# Designing a nanobody against topoisomerase 6 subunit A

Our target comes from the catalytic domain of DNA topoisomerase 6 subunit A of Haloarcula marismortui. The site is a largely helical surface, where aromatic and aliphatic side chains lie beside polar and acidic ones.

Here is the target: PDTEEAREQLIDLAADFYDQFADGEVPTMTIPTRTKSNIVFDEDEQVWVYGDRNSTRSAKTISGAEKILKAVYTIDFLSQQLEEDRSSTLRELYYLSESWDLDEAQFNTQDESNNLIEDLEIVSDVKREDFHMRPEESGA

And here is the starting binder, a nanobody: QLQLVESGGGLVQAGGSLRLSCTASGSIFLAGWFRQGPGKEREFVAVIGPLGAITYYVDSVKGRFTISRDNAKNTLYLQMNSLKSEDTAVYYCAALDARDVSRLYWGKGTRVTVSS

Backbone model:
């Protein structure tokens, strides 16, 4: 039900990177802290939402050439996955990155791909399930 | 150094179509089209992601222009339909080199003239 919203968020993220690249800036992505101190109650909507507060460990930036390549490739991959109505696990994403044309875009570890998906959830306010990321299967 | 060469520009009547191509000398990452009309600043037209899935367009061309890419040929395309006189401009291909994503490379441009 949220596939179209998830796709639009991926497009917005790509545009942010493109605008920064076109201006010659080092692309960054500011991630709000997922702590109780950064969650405020919206009285009108009667829900808890993220505020605009950052902690000393909250502002994670995606910088450096390889990190930006990985982020943008992953964003494009997720959009492709949604369009084709396919799904993948975090482990599958890690191994799929080996097929990407640019070595610098491939993940070096599973933790790296896991952390990127977490960052995308935070920035986009879209849960990984809406990007068609499936949970890993327990055991064999 | 990444080199970009545009082609496909020309003179076309309003309502017509043109297809622009941009061939890169090596692998390209994020890529897009910009244009500069007479007496105007260069403006963004369209961008496409490295796998070709996400595209984004300036509102004035949305629905009329389609960006695409063929990574096997290191080539970027812009299909322009329902052309209007305000689309008259020099169109530039732009791309990021995968090995230096902080630097945006530009082609020399291809001229598109839309006559009324």
């Amino acid at each position: 039900p949220d596939t179209e919203e998830a796709r639009e968020q991926l497009i917005d993220l790509a545009a942010d990177f493109y605008d920064q690249f076109a201006d010659g800036e080092v692309p960054t992505m500011t991630i709000p802290t997922r702590t109780k101190s950064n969650i405020v109650f919206d009285e009108d909507e009667q829900v808890w939402v993220y505020g605009d507060r950052n902690s000393t460990r909250s502002a994670k930036t995606i910088s450096g050439a390889e990190k930006i390549l990985k982020a943008v490739y992953t964003i494009d991959f997720l959009s492709q996955q949604l369009e084709e109505d396919r799904s993948s696990t975090l482990r599958e994403l890690y191994y799929l990155s080996e097929s990407w044309d640019l070595d610098e875009a491939q993940f070096n570890t599973q933790d790296e791909s896991n952390n990127l998906i977490e960052d995308l959830e935070i920035v986009s306010d879209v849960k990984r399930e809406d990007f068609h990321m499936r949970p890993e299967e327990s055991g064999a | 150094q990444l080199q970009l060469v545009e082609s496909g520009g020309g003179l076309v009547q309003a309502g017509g179509s043109l297809r622009l191509s941009c061939t890169a000398s090596g692998s390209i990452f994020l890529a897009g089209w910009f244009r500069q009309g007479p007496g105007k600043e260069r403006e963004f037209v369209a961008v496409i992601g490295p796998l070709g899935a996400i595209t984004y367009y300036v509102d004035s061309v949305k629905g009329r222009f389609t960006i695409s890419r063929d990574n096997a040929k290191n080539t970027l395309y812009l299909q322009m339909n329902s052309l209007k006189s305000e689309d008259t401009a020099v169109y530039y291909c732009a791309a990021l080199d995968a090995r230096d994503v902080s630097r945006l490379y530009w082609g020399k441009g291809t001229r598109v003239t839309v006559s009324s």

Numbering runs sequentially along each chain, with no antibody scheme. Every verdict on binding is computed from predicted structures, and nothing is measured.

At the outset, binder residues 50 to 54 gather around the target's Asp76, while binder Phe29 and Leu30 rest on a hydrophobic patch. Each trial modifies the best design so far, which we call the template.

Trial 1. We begin with tyrosine in place of binder Gly52, and the predicted effect on binding is about nil. Either residue hydrogen-bonds to target Asp76 through the backbone, and the ring finds no partner. We keep the template.

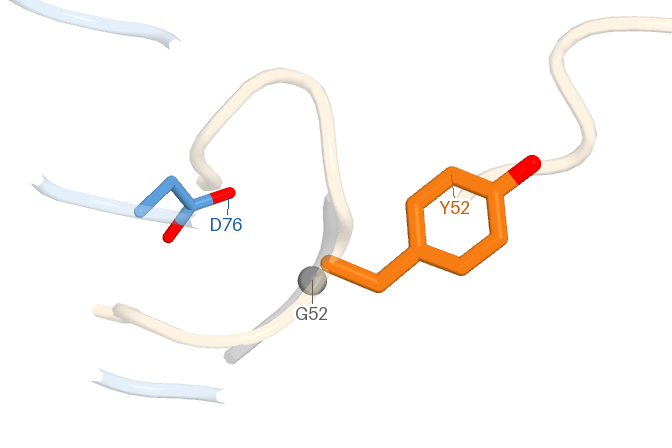
Tyrosine in place of Gly52 beside target Asp76, with the old residue gray, the new one orange and the target blue. These views use one predicted model apiece and draw its polar contacts as dashes; the description keeps to bonds found in a majority of the models.

Trial 2. Set against the template, a variant with leucine in place of binder Val101 is predicted to bind better. Valine touches target Ala65 and Leu69, whereas leucine keeps only Ala65. Elsewhere, binder Phe29 gains target Leu102, and binder Leu30 loses target Val72. These shifts don't readily explain the gain, but Leu101 carries forward.

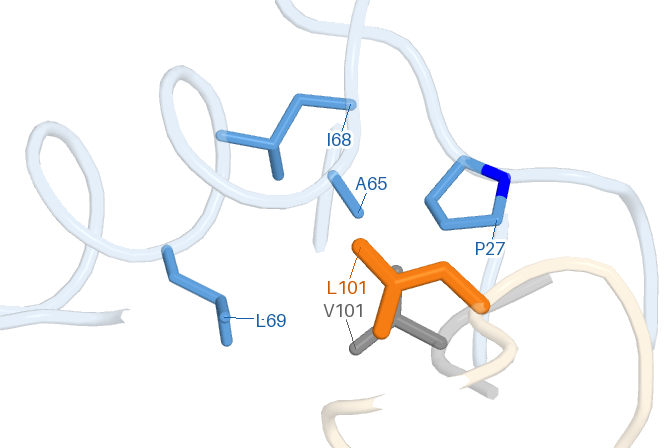
Leucine in place of Val101, with target Pro27, Ala65, Ile68 and Leu69.

Trial 3. Now take asparagine in place of binder Gly49, tryptophan in place of Ile54 and leucine in place of Arg99. Per the model, affinity probably falls sharply. Asn49 gives up a backbone hydrogen bond to target Tyr18 and bonds to target Asp76. Trp54 reaches target Leu10 and Ile11 but loses isoleucine's backbone bonds to Tyr18 and Asp76. Position 99 only grazes the target either way. The lost backbone bonds may be responsible, though no substitution is isolated. The template stands.

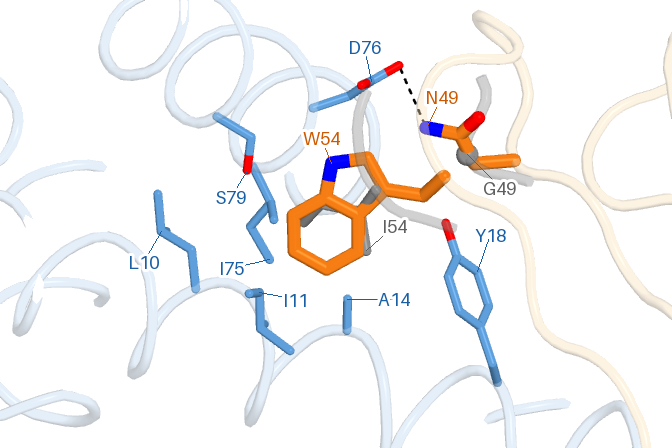
Tryptophan in place of Ile54 and asparagine in place of Gly49, with target Leu10, Ile11, Tyr18, Asp76 and Ser79.

Trial 4. For aspartate in place of binder Leu30, the computed effect on binding is unfavorable. Leucine nestles against target Phe17, Tyr18 and Phe21, and aspartate retains only Tyr18. A short, charged side chain presumably suits this aromatic patch poorly, so leucine stays.

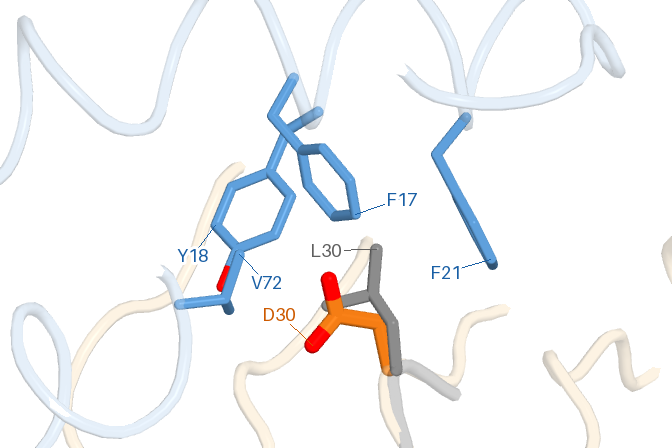
Aspartate in place of Leu30, with target Phe17, Tyr18, Phe21 and Val72.

Trial 5. With leucine in place of binder Phe29, predicted binding is hard to tell from the template's. Leucine still covers target Leu69, Val72 and Tyr73, although it lets go of Phe17 and Leu102. Binder Leu96 picks up Phe17, which may compensate. The template is unchanged.

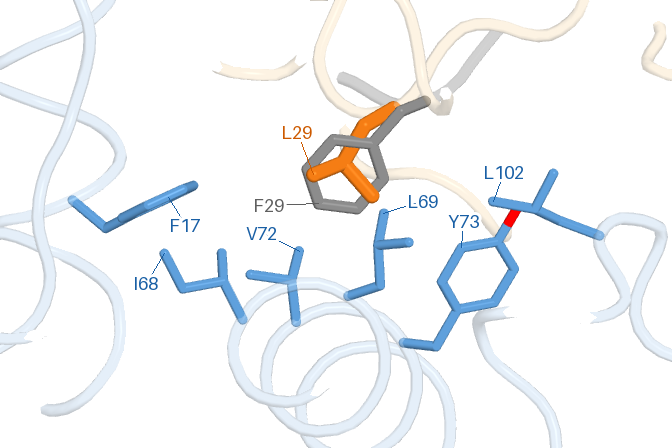
Leucine in place of Phe29, with target Phe17, Leu69, Val72, Tyr73 and Leu102.

Trial 6. Serine in place of binder Ile54 probably lowers affinity, according to the model. Its hydroxyl bonds to target Asp76 and Ser79, but packing against target Ala14 and Ile75 disappears, as does the backbone bond to Tyr18. The polar contacts apparently cannot repay that loss, and we keep isoleucine.

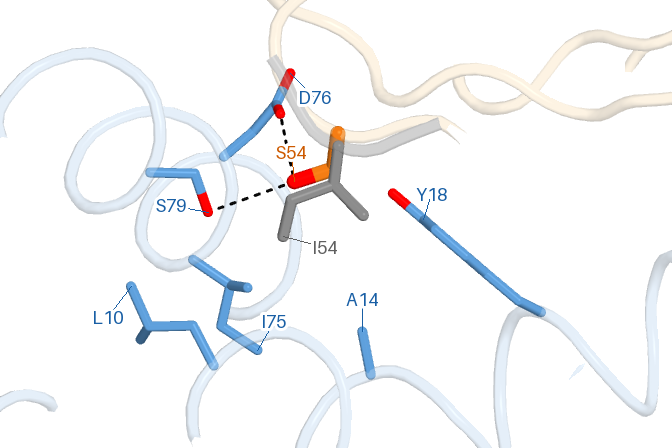
Serine in place of Ile54, with target Ala14, Tyr18, Ile75, Asp76 and Ser79.

Trial 7. Next come leucine in place of binder Phe29, arginine in place of Leu96 and threonine in place of Ser102. Their predicted effect on binding is favorable. Arg96 keeps leucine's contact with target Phe21, adds Pro27, and hydrogen-bonds to the target backbone at Gln20 and Glu25. Thr102 settles against target Val26 and Lys60, where serine merely brushes Val26. Since Leu29 alone makes little difference, the other two are plausible contributors, but we cannot separate them. All three enter the template.

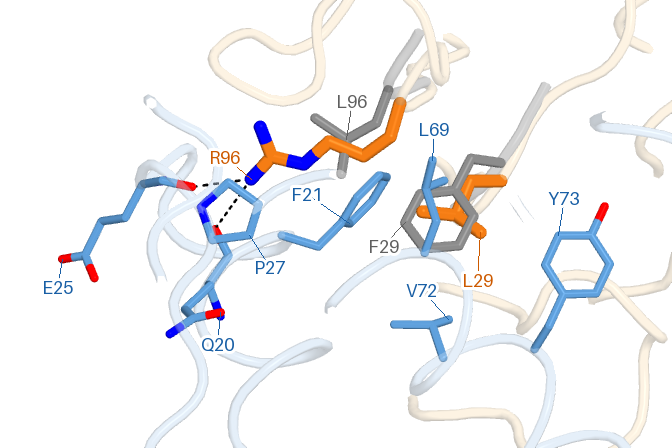
Leucine in place of Phe29 and arginine in place of Leu96, with target Gln20, Phe21, Glu25, Pro27, Leu69, Val72 and Tyr73.

Trial 8. We set lysine in place of binder Ser27, lysine in place of Val47 and phenylalanine in place of Gly52 against the template, and modelled binding is far inferior. Lys27 loses serine's packing with target Asp101 and Leu102. Lys47 forms a salt bridge with target Asp19 but leaves Phe21, while Phe52 keeps the backbone bond to target Asp76. A charge beside the aromatic patch may be costly, though the blame could be shared. None is kept.

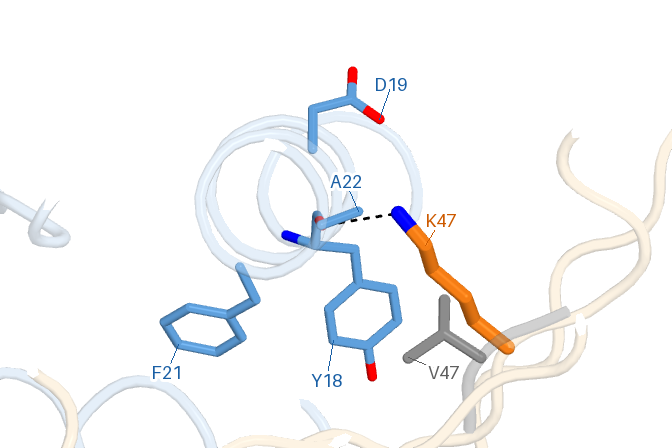
Lysine in place of Val47, with target Tyr18, Asp19, Phe21 and Ala22.

Trial 9. Per the model, serine in place of binder Ala53 probably leaves affinity much as it is. Serine retains the backbone bond to target Asp76 and adds hydrogen bonds to target Arg7, Ser79, Gln80 and Glu83. Perhaps these only offset the cost of taking polar groups out of water. The template keeps alanine.

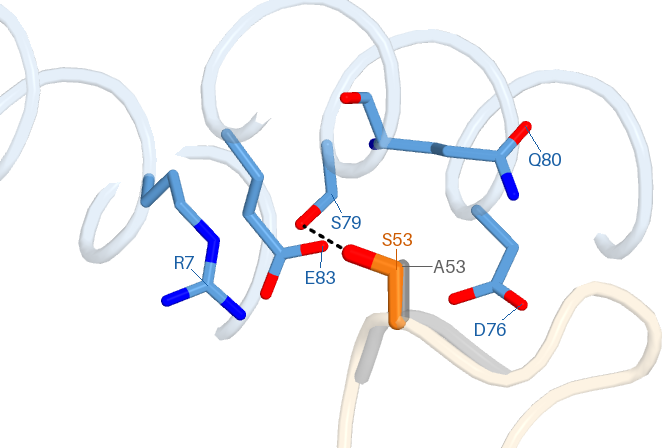
Serine in place of Ala53, with target Arg7, Asp76, Ser79, Gln80 and Glu83.

Trial 10. Valine in place of binder Gly49 has an unfavorable predicted effect on binding. It presses against target Tyr18 and Asp76, but the backbone bond to Tyr18 goes, and binder Pro50 loses touch with Asp76. A side chain here seems to crowd the loop, so glycine remains.

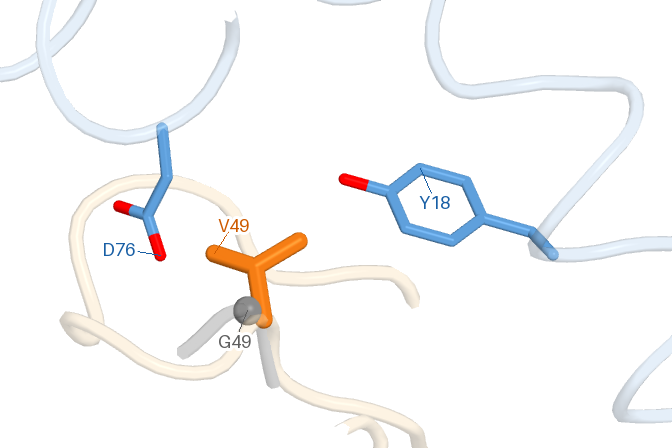
Valine in place of Gly49, with target Tyr18 and Asp76.

Trial 11. Compared with the template, tyrosine in place of binder Gly32 gives weaker computed binding. Glycine scarcely reaches target Phe21, whereas tyrosine lies against Phe21 and Ala22 and bonds to the target backbone. Yet binder Leu30 loses target Phe17 and Val72, suggesting that the ring disturbs neighboring packing. We leave it out.

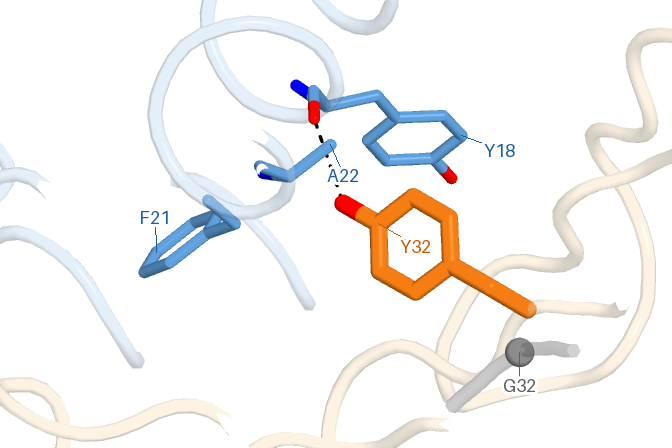
Tyrosine in place of Gly32, with target Tyr18, Phe21 and Ala22.

Trial 12. Consider phenylalanine in place of binder Leu29, glycine in place of Ala53 and serine in place of Ile54. The model says they probably lower affinity. Position 29 keeps its partners, but Gly53 and Ser54 shed their packing, including that with target Ala14, Ile75, Ser79 and Gln80. Their backbone bonds survive, which suggests that side-chain packing matters in its own right. The template holds.

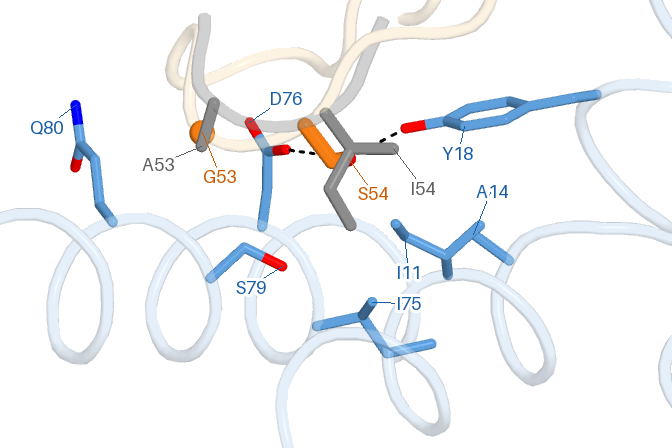
Serine in place of Ile54 and glycine in place of Ala53, with target Ala14, Tyr18, Ile75, Asp76, Ser79 and Gln80.

Trial 13. For serine in place of binder Gly49, leucine in place of Ala53 and glycine in place of Leu104, the predicted effect on binding is strongly unfavorable. Ser49 trades the backbone bond to target Tyr18 for a bond to target Asp76, and Leu53 loses alanine's backbone bond to Asp76. Gly104 abandons target Phe21 and Gly24. Any of these losses could contribute, and nothing carries forward.

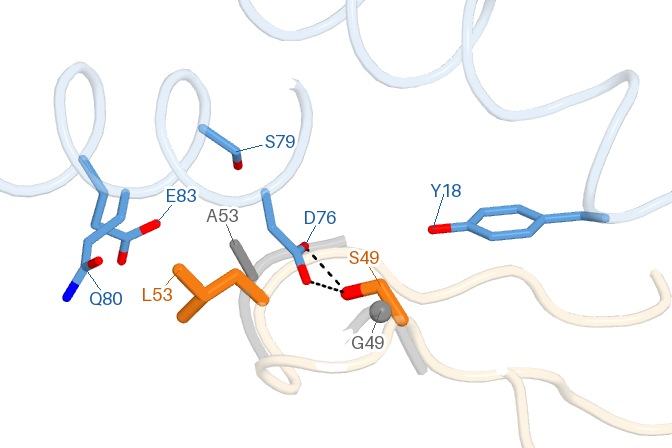
Leucine in place of Ala53 and serine in place of Gly49, with target Tyr18, Asp76, Ser79, Gln80 and Glu83.

Trial 14. Set beside the template, the variant with asparagine in place of binder Leu51 is expected to bind less well. Leucine leans on target Tyr73 and Phe77; asparagine bonds to the Tyr73 backbone but packs with neither. These aromatic residues appear to prefer a hydrophobic neighbor, and leucine stays.

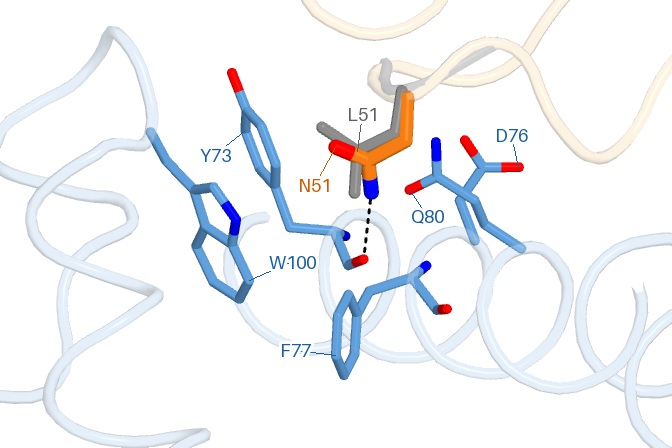
Asparagine in place of Leu51, with target Tyr73, Asp76, Phe77, Gln80 and Trp100.

Trial 15. Now take phenylalanine in place of binder Leu29, serine in place of Ala53 and glutamine in place of Arg96. Per the model, they probably boost affinity. Phe29 regains target Leu102, and Ser53 again bonds to target Arg7, Ser79, Gln80 and Glu83. Gln96 keeps target Phe21 but lacks arginine's hydrogen bonds. Ser53 and the exchange at position 29 each look neutral alone, so the gain may reflect Gln96 or the combination. All three are kept.

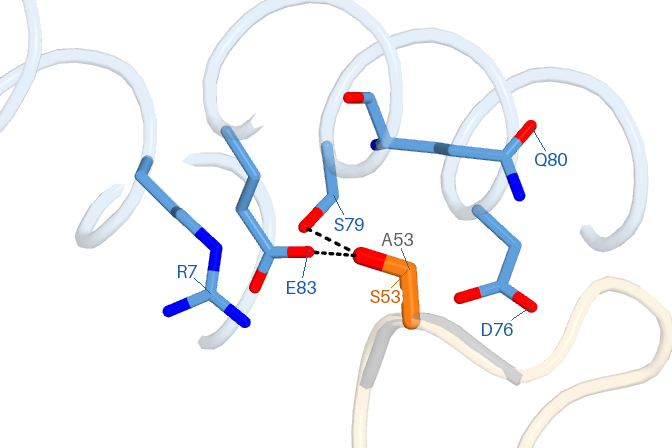
Serine in place of Ala53, with target Arg7, Asp76, Ser79, Gln80 and Glu83.

That gives us the best design overall: QLQLVESGGGLVQAGGSLRLSCTASGSIFLAGWFRQGPGKEREFVAVIGPLGSITYYVDSVKGRFTISRDNAKNTLYLQMNSLKSEDTAVYYCAAQDARDLTRLYWGKGTRVTVSS

It differs from the start by Ser53, Gln96, Leu101 and Thr102. Its predicted binding is far better, and its interface is modelled with confidence.

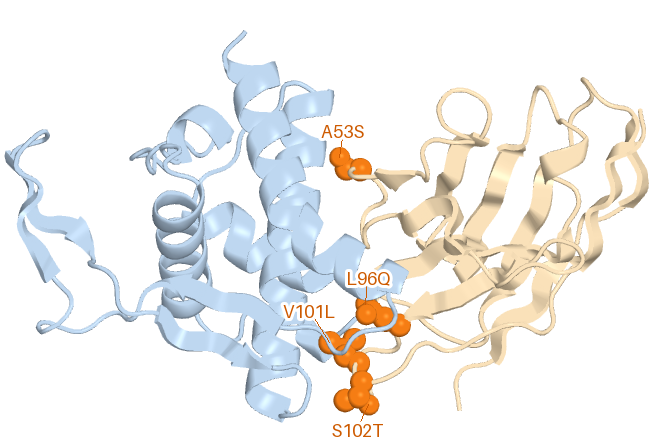
The final complex, with the target pale blue, the binder pale orange and the side chains that differ from the start as orange spheres.

So what does this target want? The predictions favor a binder loop at positions 49 to 54 whose backbone bonds to target Tyr18 and Asp76. That means glycine at 49, hydrophobic leucine at 51, a small alanine or serine at 53, and isoleucine at 54, while 52 tolerates tyrosine. Alongside, they favor phenylalanine or leucine at binder position 29 and leucine at 30 for the hydrophobic patch. They also favor leucine at 101 and, in the combinations tried, glutamine at 96 and threonine at 102.

They argue against a side chain at 49, a bulky ring at 32, a charge at 30 and possibly 47, and giving up hydrophobic packing at 51 or 54 for extra hydrogen bonds.